# Mutating a minibinder against Mu-like prophage FluMu protein gp41

The binder covers a mostly helical surface of Mu-like prophage FluMu protein gp41, where nonpolar side chains lie among polar and charged ones. All structures and outcomes described here come from computation, and none has been measured.

Target sequence: MKTRLKLGVLYNGTLHHDVLVKILTVGGECQAAEVISDLGLSDKETLSTAEQMLVDLAYLAQQVEFDGIPREAVTPAYLLDNLATDDYVLINNEINQLRKKRMGVSEDQETANEA

Starting binder, 94 residues: SRKKRQRKKLKKKMRKVMKKIRKVLEKGEKKKGQGDIKAATELLQEAFELLAELFDLLAELLDVGGEDEDIPDVFEYYLTKNAVKRFAMKIAAQ

Co-folded model of the target and the binder:
């Protein structure tokens, strides 16, 4: 689902506002887990606030595509440094709306998917 | 100013519930680390119940209005929701 960020993200000196928001797939969840492991965070008993956010952003990175930014550049660290809290809220709200729309179609076709 | 006082009161309630969720999750992590998965699961269930209460408070807050002023509290709500989900994933991996 395409949406427009309020503040945008800075990449190579250019401000990007257009984002595609998508549902977290099983493959996306696996990819996020791999990223978290590569950051050394999967084994830690206690995470700092920033480390908790990096974990959360590893999942969010699998649910966004920024127009004009390569997928491999959209890392948890990049998002931590460049995604404003306004836009974080906006993206999460869009994810929730997308899930509700998909569930509405599933209800019309008799509960094909609860996720 | 009535709406401002109402929003301030709701935000204070939300912060109290979020603090309680963090304490419940902390206890749950401790029980999981001790191998007491049943107690950890019960604490996870308590966290989900508190999260539902938190969502109701958030819905009230957003109904009052003042969207830009609410961004920090909605952000913290998502942080709290994600903390509950992370613990749920740890329990499911047992």

The binder's third helix runs along this surface, setting Ile71, Val74 and Phe75 around the target's Val89. Each trial mutates the baseline, meaning the best design so far.

## Trial 1: M89R

In this model, M89R appears to improve binding. In helix 3, the binder's Met89 only grazes target Glu29 and Tyr59. Arginine rests against that tyrosine and hydrogen-bonds to it, probably benefiting from a long side chain with a polar tip. M89R joins the baseline.

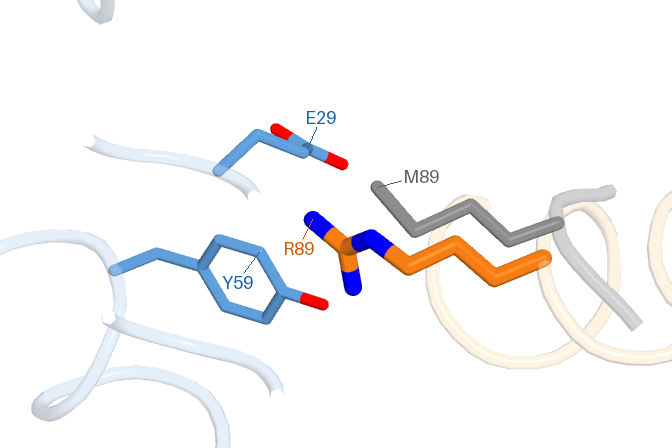
M89R near target Glu29 and Tyr59, with the old side chain gray, the new one orange and target residues blue. The close-ups each come from a single predicted structure, whose polar contacts are dashed; the discussion ignores those that don't recur across predictions.

## Trial 2: F55D and L79K

Once F55D and L79K are made, predicted binding is severely undermined, and no reliable complex emerges. The binder's Phe55, in helix 2, has no consistent target partner, while its Leu79, in helix 3, touches target Met53. Charging either nonpolar position could be responsible, and both mutations are dropped.

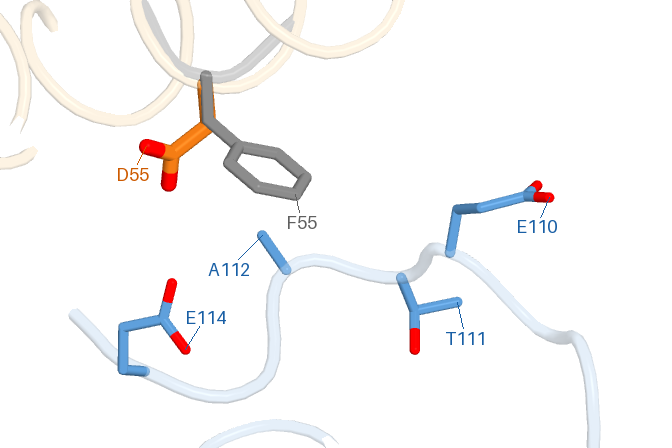
F55D laid onto the baseline's pose, near target Glu110, Thr111, Ala112 and Glu114.

## Trial 3: F48Y and K90R

For F48Y with K90R, the prediction is much looser binding, with no dependable placement. The binder's Phe48 (helix 2) lacks a steady target contact, and its Lys90 (helix 3) only brushes target Lys44 and Glu45, so the contacts do not explain the loss. The baseline stands.

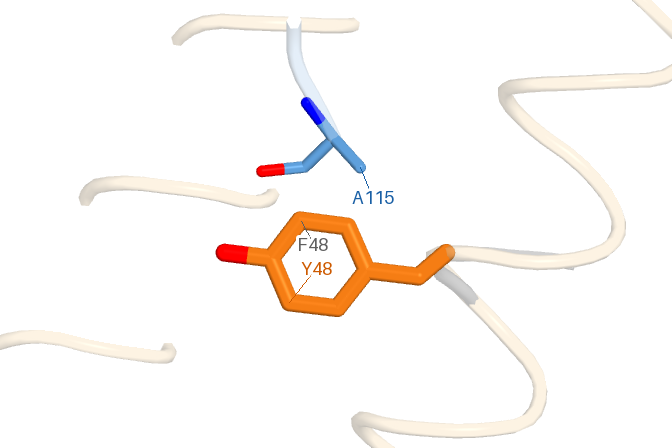
F48Y laid onto the baseline's pose, near target Ala115.

## Trial 4: D68Y and Y77R

The binder bearing D68Y and Y77R is predicted to engage far less tightly than the baseline, and its placement is uncertain. Both sit in helix 3. Tyrosine cannot reproduce the salt bridge from Asp68 to target Lys6, though replacing Tyr77, which skims target Glu114, may also matter. Neither is kept.

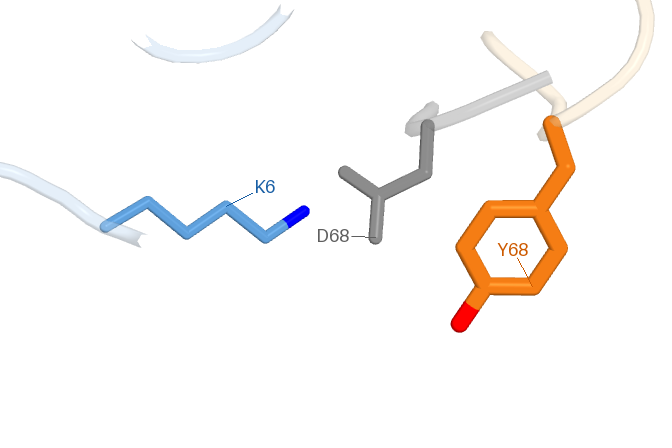
D68Y laid onto the baseline's pose, near target Lys6.

## Trial 5: F55W

In this model, F55W appears to make binding far worse, leaving no trustworthy complex. The binder's Phe55 has no steady target contact to lose, so the cause is unclear, although tryptophan may be too bulky here. The baseline is unchanged.

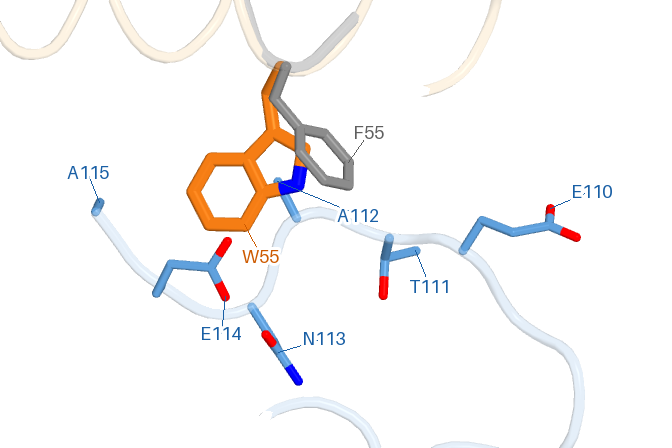
F55W laid onto the baseline's pose, beside target residues Glu110 through Ala115.

## Trial 6: F55L and Y78W

With F55L and Y78W, the computed interaction is greatly weakened, and the binder cannot be placed reliably. Its Tyr78, in helix 3, lies against target Asn92 and hydrogen-bonds to Asn93 and Asn96. Tryptophan, larger and lacking the hydroxyl, may fit poorly, but F55L could also contribute. Both are discarded.

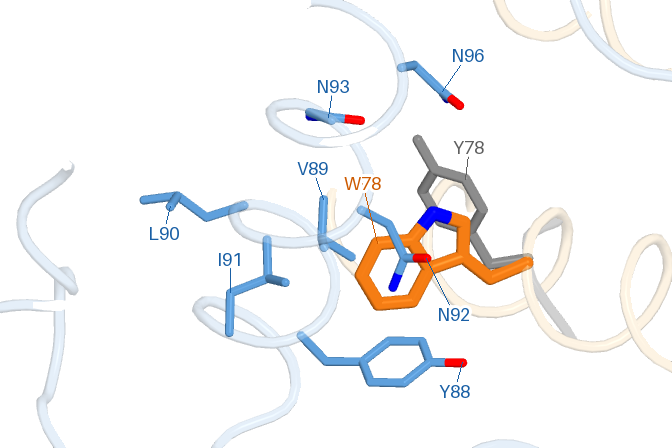
Y78W laid onto the baseline's pose, near target Tyr88, Asn92, Asn93 and Asn96.

## Trial 7: R86Q

R86Q gives looser predicted binding. In helix 3, the binder's Arg86 touches target Gln52 and Val55, hydrogen-bonds to Gln52 and forms a salt bridge with Asp56. Shorter, neutral glutamine retains only the valine contact. A new contact between binder Tyr78 and target Tyr88 apparently cannot compensate, and arginine stays.

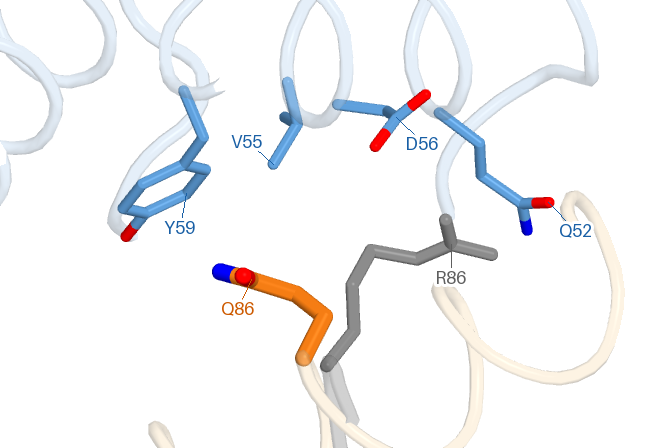
R86Q with target Gln52, Val55, Asp56 and Tyr59.

## Trial 8: F48Q and A59D

The binder bearing F48Q and A59D is expected to engage far more tightly than the baseline. In helix 2, Ala59 has no steady partner, but aspartate forms a salt bridge with target Lys100. The binder's Phe55 now meets target Asn96 and Lys100, while its Asp68 approaches the like-charged target Asp86.

Binder position 48 makes no steady target contact either way, so the salt bridge is a plausible cause, though it is not tested alone. Both mutations carry forward.

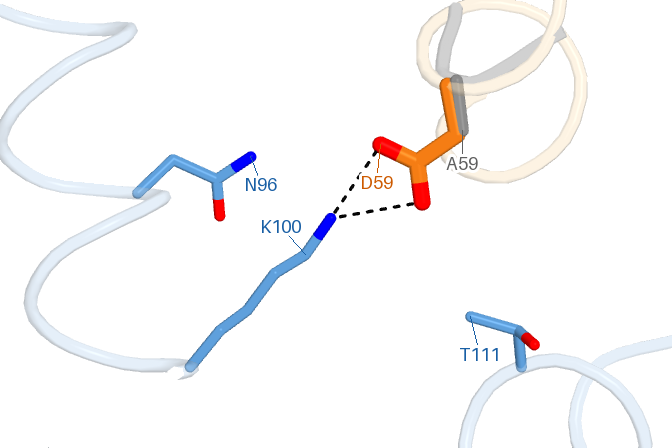
A59D with target Asn96, Lys100 and Thr111, the old binder laid onto the new pose.

## Trial 9: V74L and Y78S

In this model, V74L with Y78S appears to leave binding much worse. Leucine preserves the contact of Val74 with target Val89. The baseline's Tyr78 now lies against target Asn92 and Asn93, hydrogen-bonding to both backbones and the Asn93 side chain. Small serine touches only target Tyr88, which likely explains much of the loss. Neither is kept.

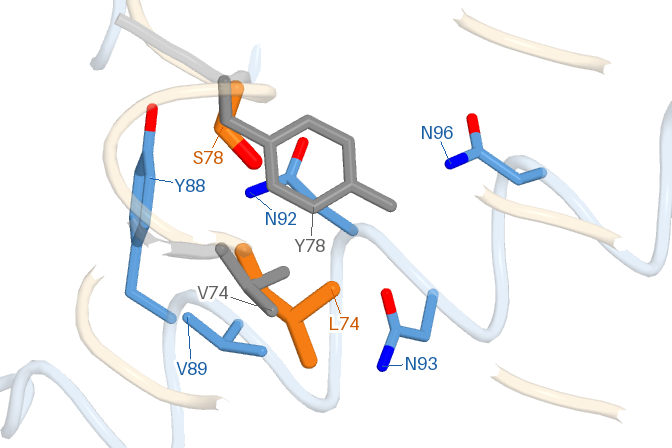
Y78S and V74L with target Tyr88, Val89, Asn92, Asn93 and Asn96.

## Trial 10: F55N and G66I

Once F55N and G66I are made, the modelled interaction is strengthened. Asn55 gives up phenylalanine's contacts with target Asn96 and Lys100. Ile66, in a binder loop, grazes target Asn93 where glycine has no partner, and Leu62 of helix 2 settles against that same asparagine. This packing may help, but neither mutation can be credited alone. Both enter the baseline.

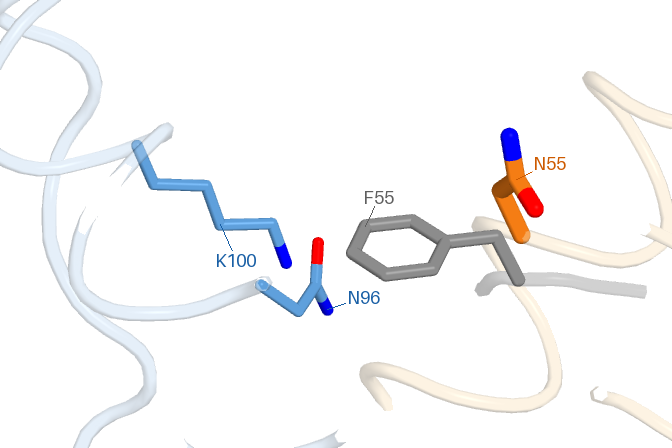
F55N with target Asn96 and Lys100.

## Trial 11: N82E and R86T

For N82E with R86T, predicted binding is much looser. The binder's Asn82, in helix 3, touches target Asp56 and hydrogen-bonds to Tyr88. Glutamate loses that bond and brings negative charge beside Asp56. Thr86 keeps the hydrogen bond to target Gln52 but loses the packing and salt bridge. Attraction probably gives way to repulsion, and both are dropped.

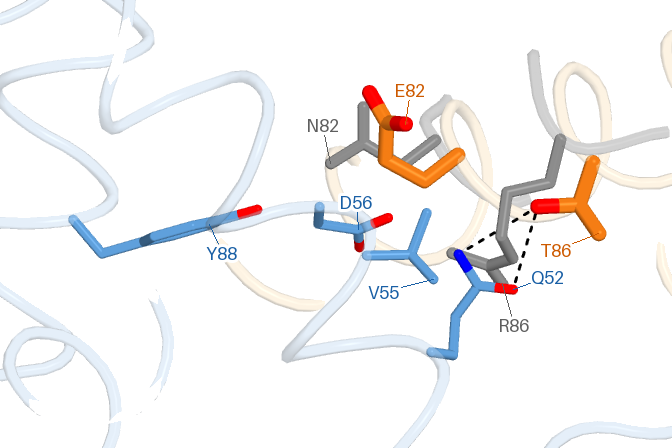
R86T and N82E with target Gln52, Val55, Asp56 and Tyr88.

## Trial 12: N82H

The binder bearing N82H is predicted to engage less tightly than the baseline. Like asparagine, histidine touches target Asp56 and hydrogen-bonds to Tyr88, so the contacts leave the difference unexplained. Asparagine stays.

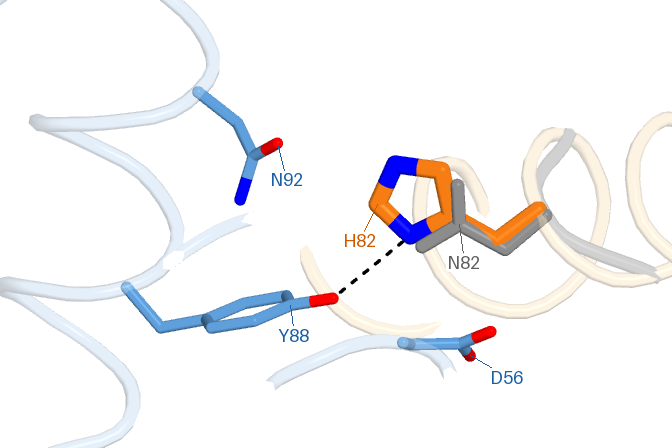
N82H with target Asp56, Tyr88 and Asn92.

## Trial 13: L62N and D63E

In this model, L62N and D63E appear to leave binding about the same. In helix 2, Asn62 trades leucine's packing against target Asn93 for glancing contacts with Asn93 and Gln97. Neither acid at binder position 63 has a steady partner. The leucine contact seems dispensable here, but the baseline is retained.

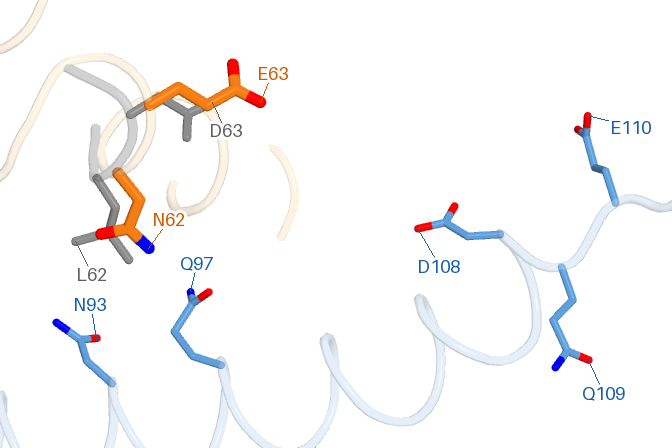
L62N and D63E with target Asn93, Gln97, Asp108, Gln109 and Glu110.

## Trial 14: L62H and Y78H

Once L62H and Y78H are made, the computed interaction is sharply undermined. The binder's His62 only brushes target Asn93. Its His78 still touches target Asn92 and hydrogen-bonds to Asn93, but loses both backbone bonds. Since trial 13 tolerates less packing at position 62, the shorter ring at 78 is the likelier cause. Neither is kept.

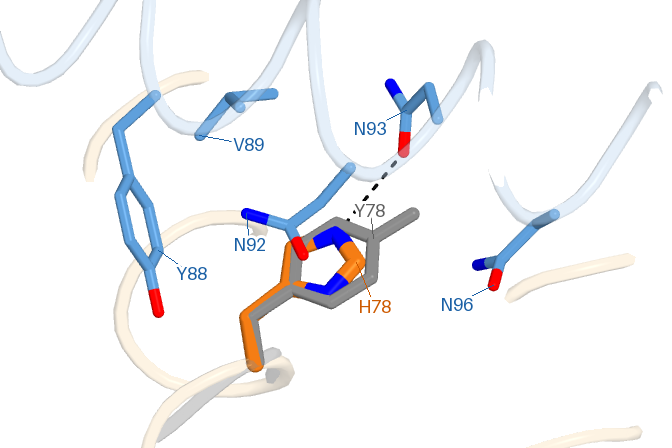
Y78H with target Tyr88, Val89, Asn92, Asn93 and Asn96.

## Trial 15: Y78N

Y78N gives much looser predicted binding. Asparagine touches target Tyr88 and Asn92 but makes none of tyrosine's hydrogen bonds, and a new bond from binder Asn82 to target Asp56 does not offset this. The single mutation suggests that tyrosine's reach and hydroxyl matter, and tyrosine stays.

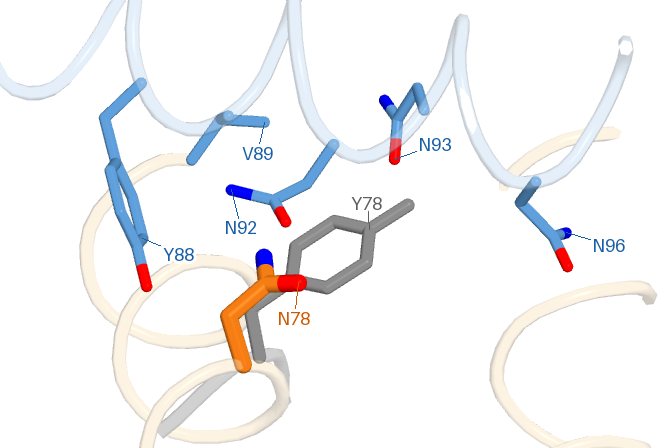
Y78N with target Tyr88, Val89, Asn92, Asn93 and Asn96.

## Trial 16: K3R and I71R

The binder bearing K3R and I71R is expected to engage less tightly than the baseline. Position 3, in helix 1, has no steady target contact either way. Ile71 lies against target Asp86 and Val89. Arginine gains a salt bridge to Asp86 and a hydrogen bond to target Thr85, but loses the valine contact, which may be worth more. Both are dropped.

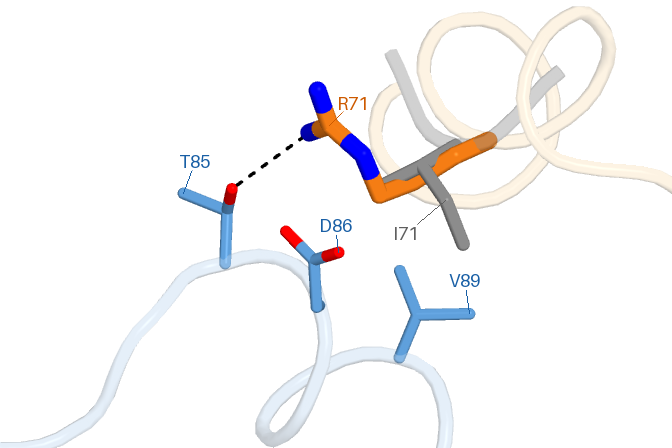
I71R with target Thr85, Asp86 and Val89.

## Trial 17: R86L

In this model, R86L appears to worsen binding. Leucine still touches target Gln52 and Val55 but cannot supply arginine's hydrogen bond or salt bridge. Other contacts shift: binder Lys32 pairs with target Glu45, and binder Asn82 moves its hydrogen bond from target Tyr88 to the Gln52 backbone. As with glutamine and threonine, the missing charge probably matters. Arginine stays.

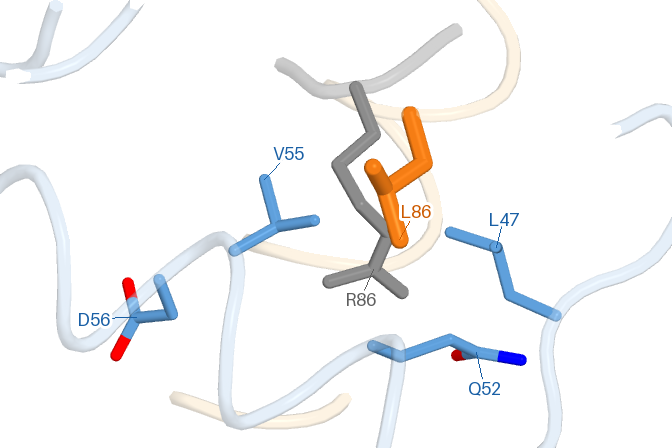
R86L with target Leu47, Gln52, Val55 and Asp56.

## The resulting design

The best design comes from trial 10 and carries F48Q, F55N, A59D, G66I and M89R. It is predicted to bind far better than the start, with a confidently modelled interface.

Final sequence: SRKKRQRKKLKKKMRKVMKKIRKVLEKGEKKKGQGDIKAATELLQEAQELLAELNDLLDELLDVGIEDEDIPDVFEYYLTKNAVKRFARKIAAQ

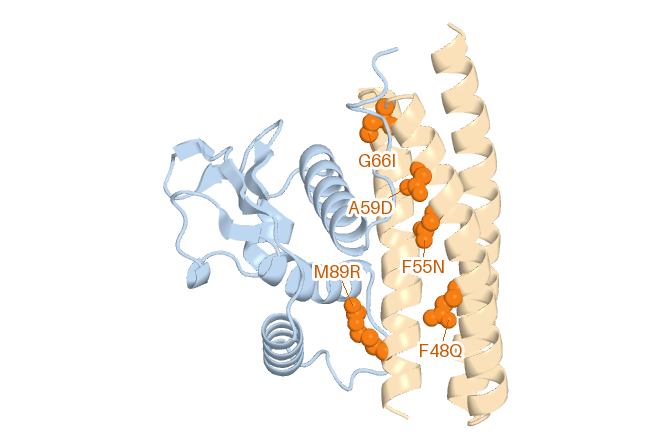
The final complex, with the target pale blue, the binder pale orange and side chains that differ from the start as orange spheres.

## What this target wants

The predictions favor a binder helix presenting tyrosine at 78 to target Asn92 and Asn93, asparagine at 82 to Asp56 and Tyr88, arginine at 86 to Gln52 and Asp56, and arginine at 89 to Tyr59. The best design also keeps nonpolar side chains at 71, 74 and 75 around target Val89, and aspartates at 59 and 68 facing target Lys100 and Lys6, though none of these five is tested alone.

On the binder, the predictions disfavor shorter side chains at 78, neutral ones at 86, histidine at 82 and tryptophan at 55. Paired mutations also caution against an acid at 82 or arginine at 71.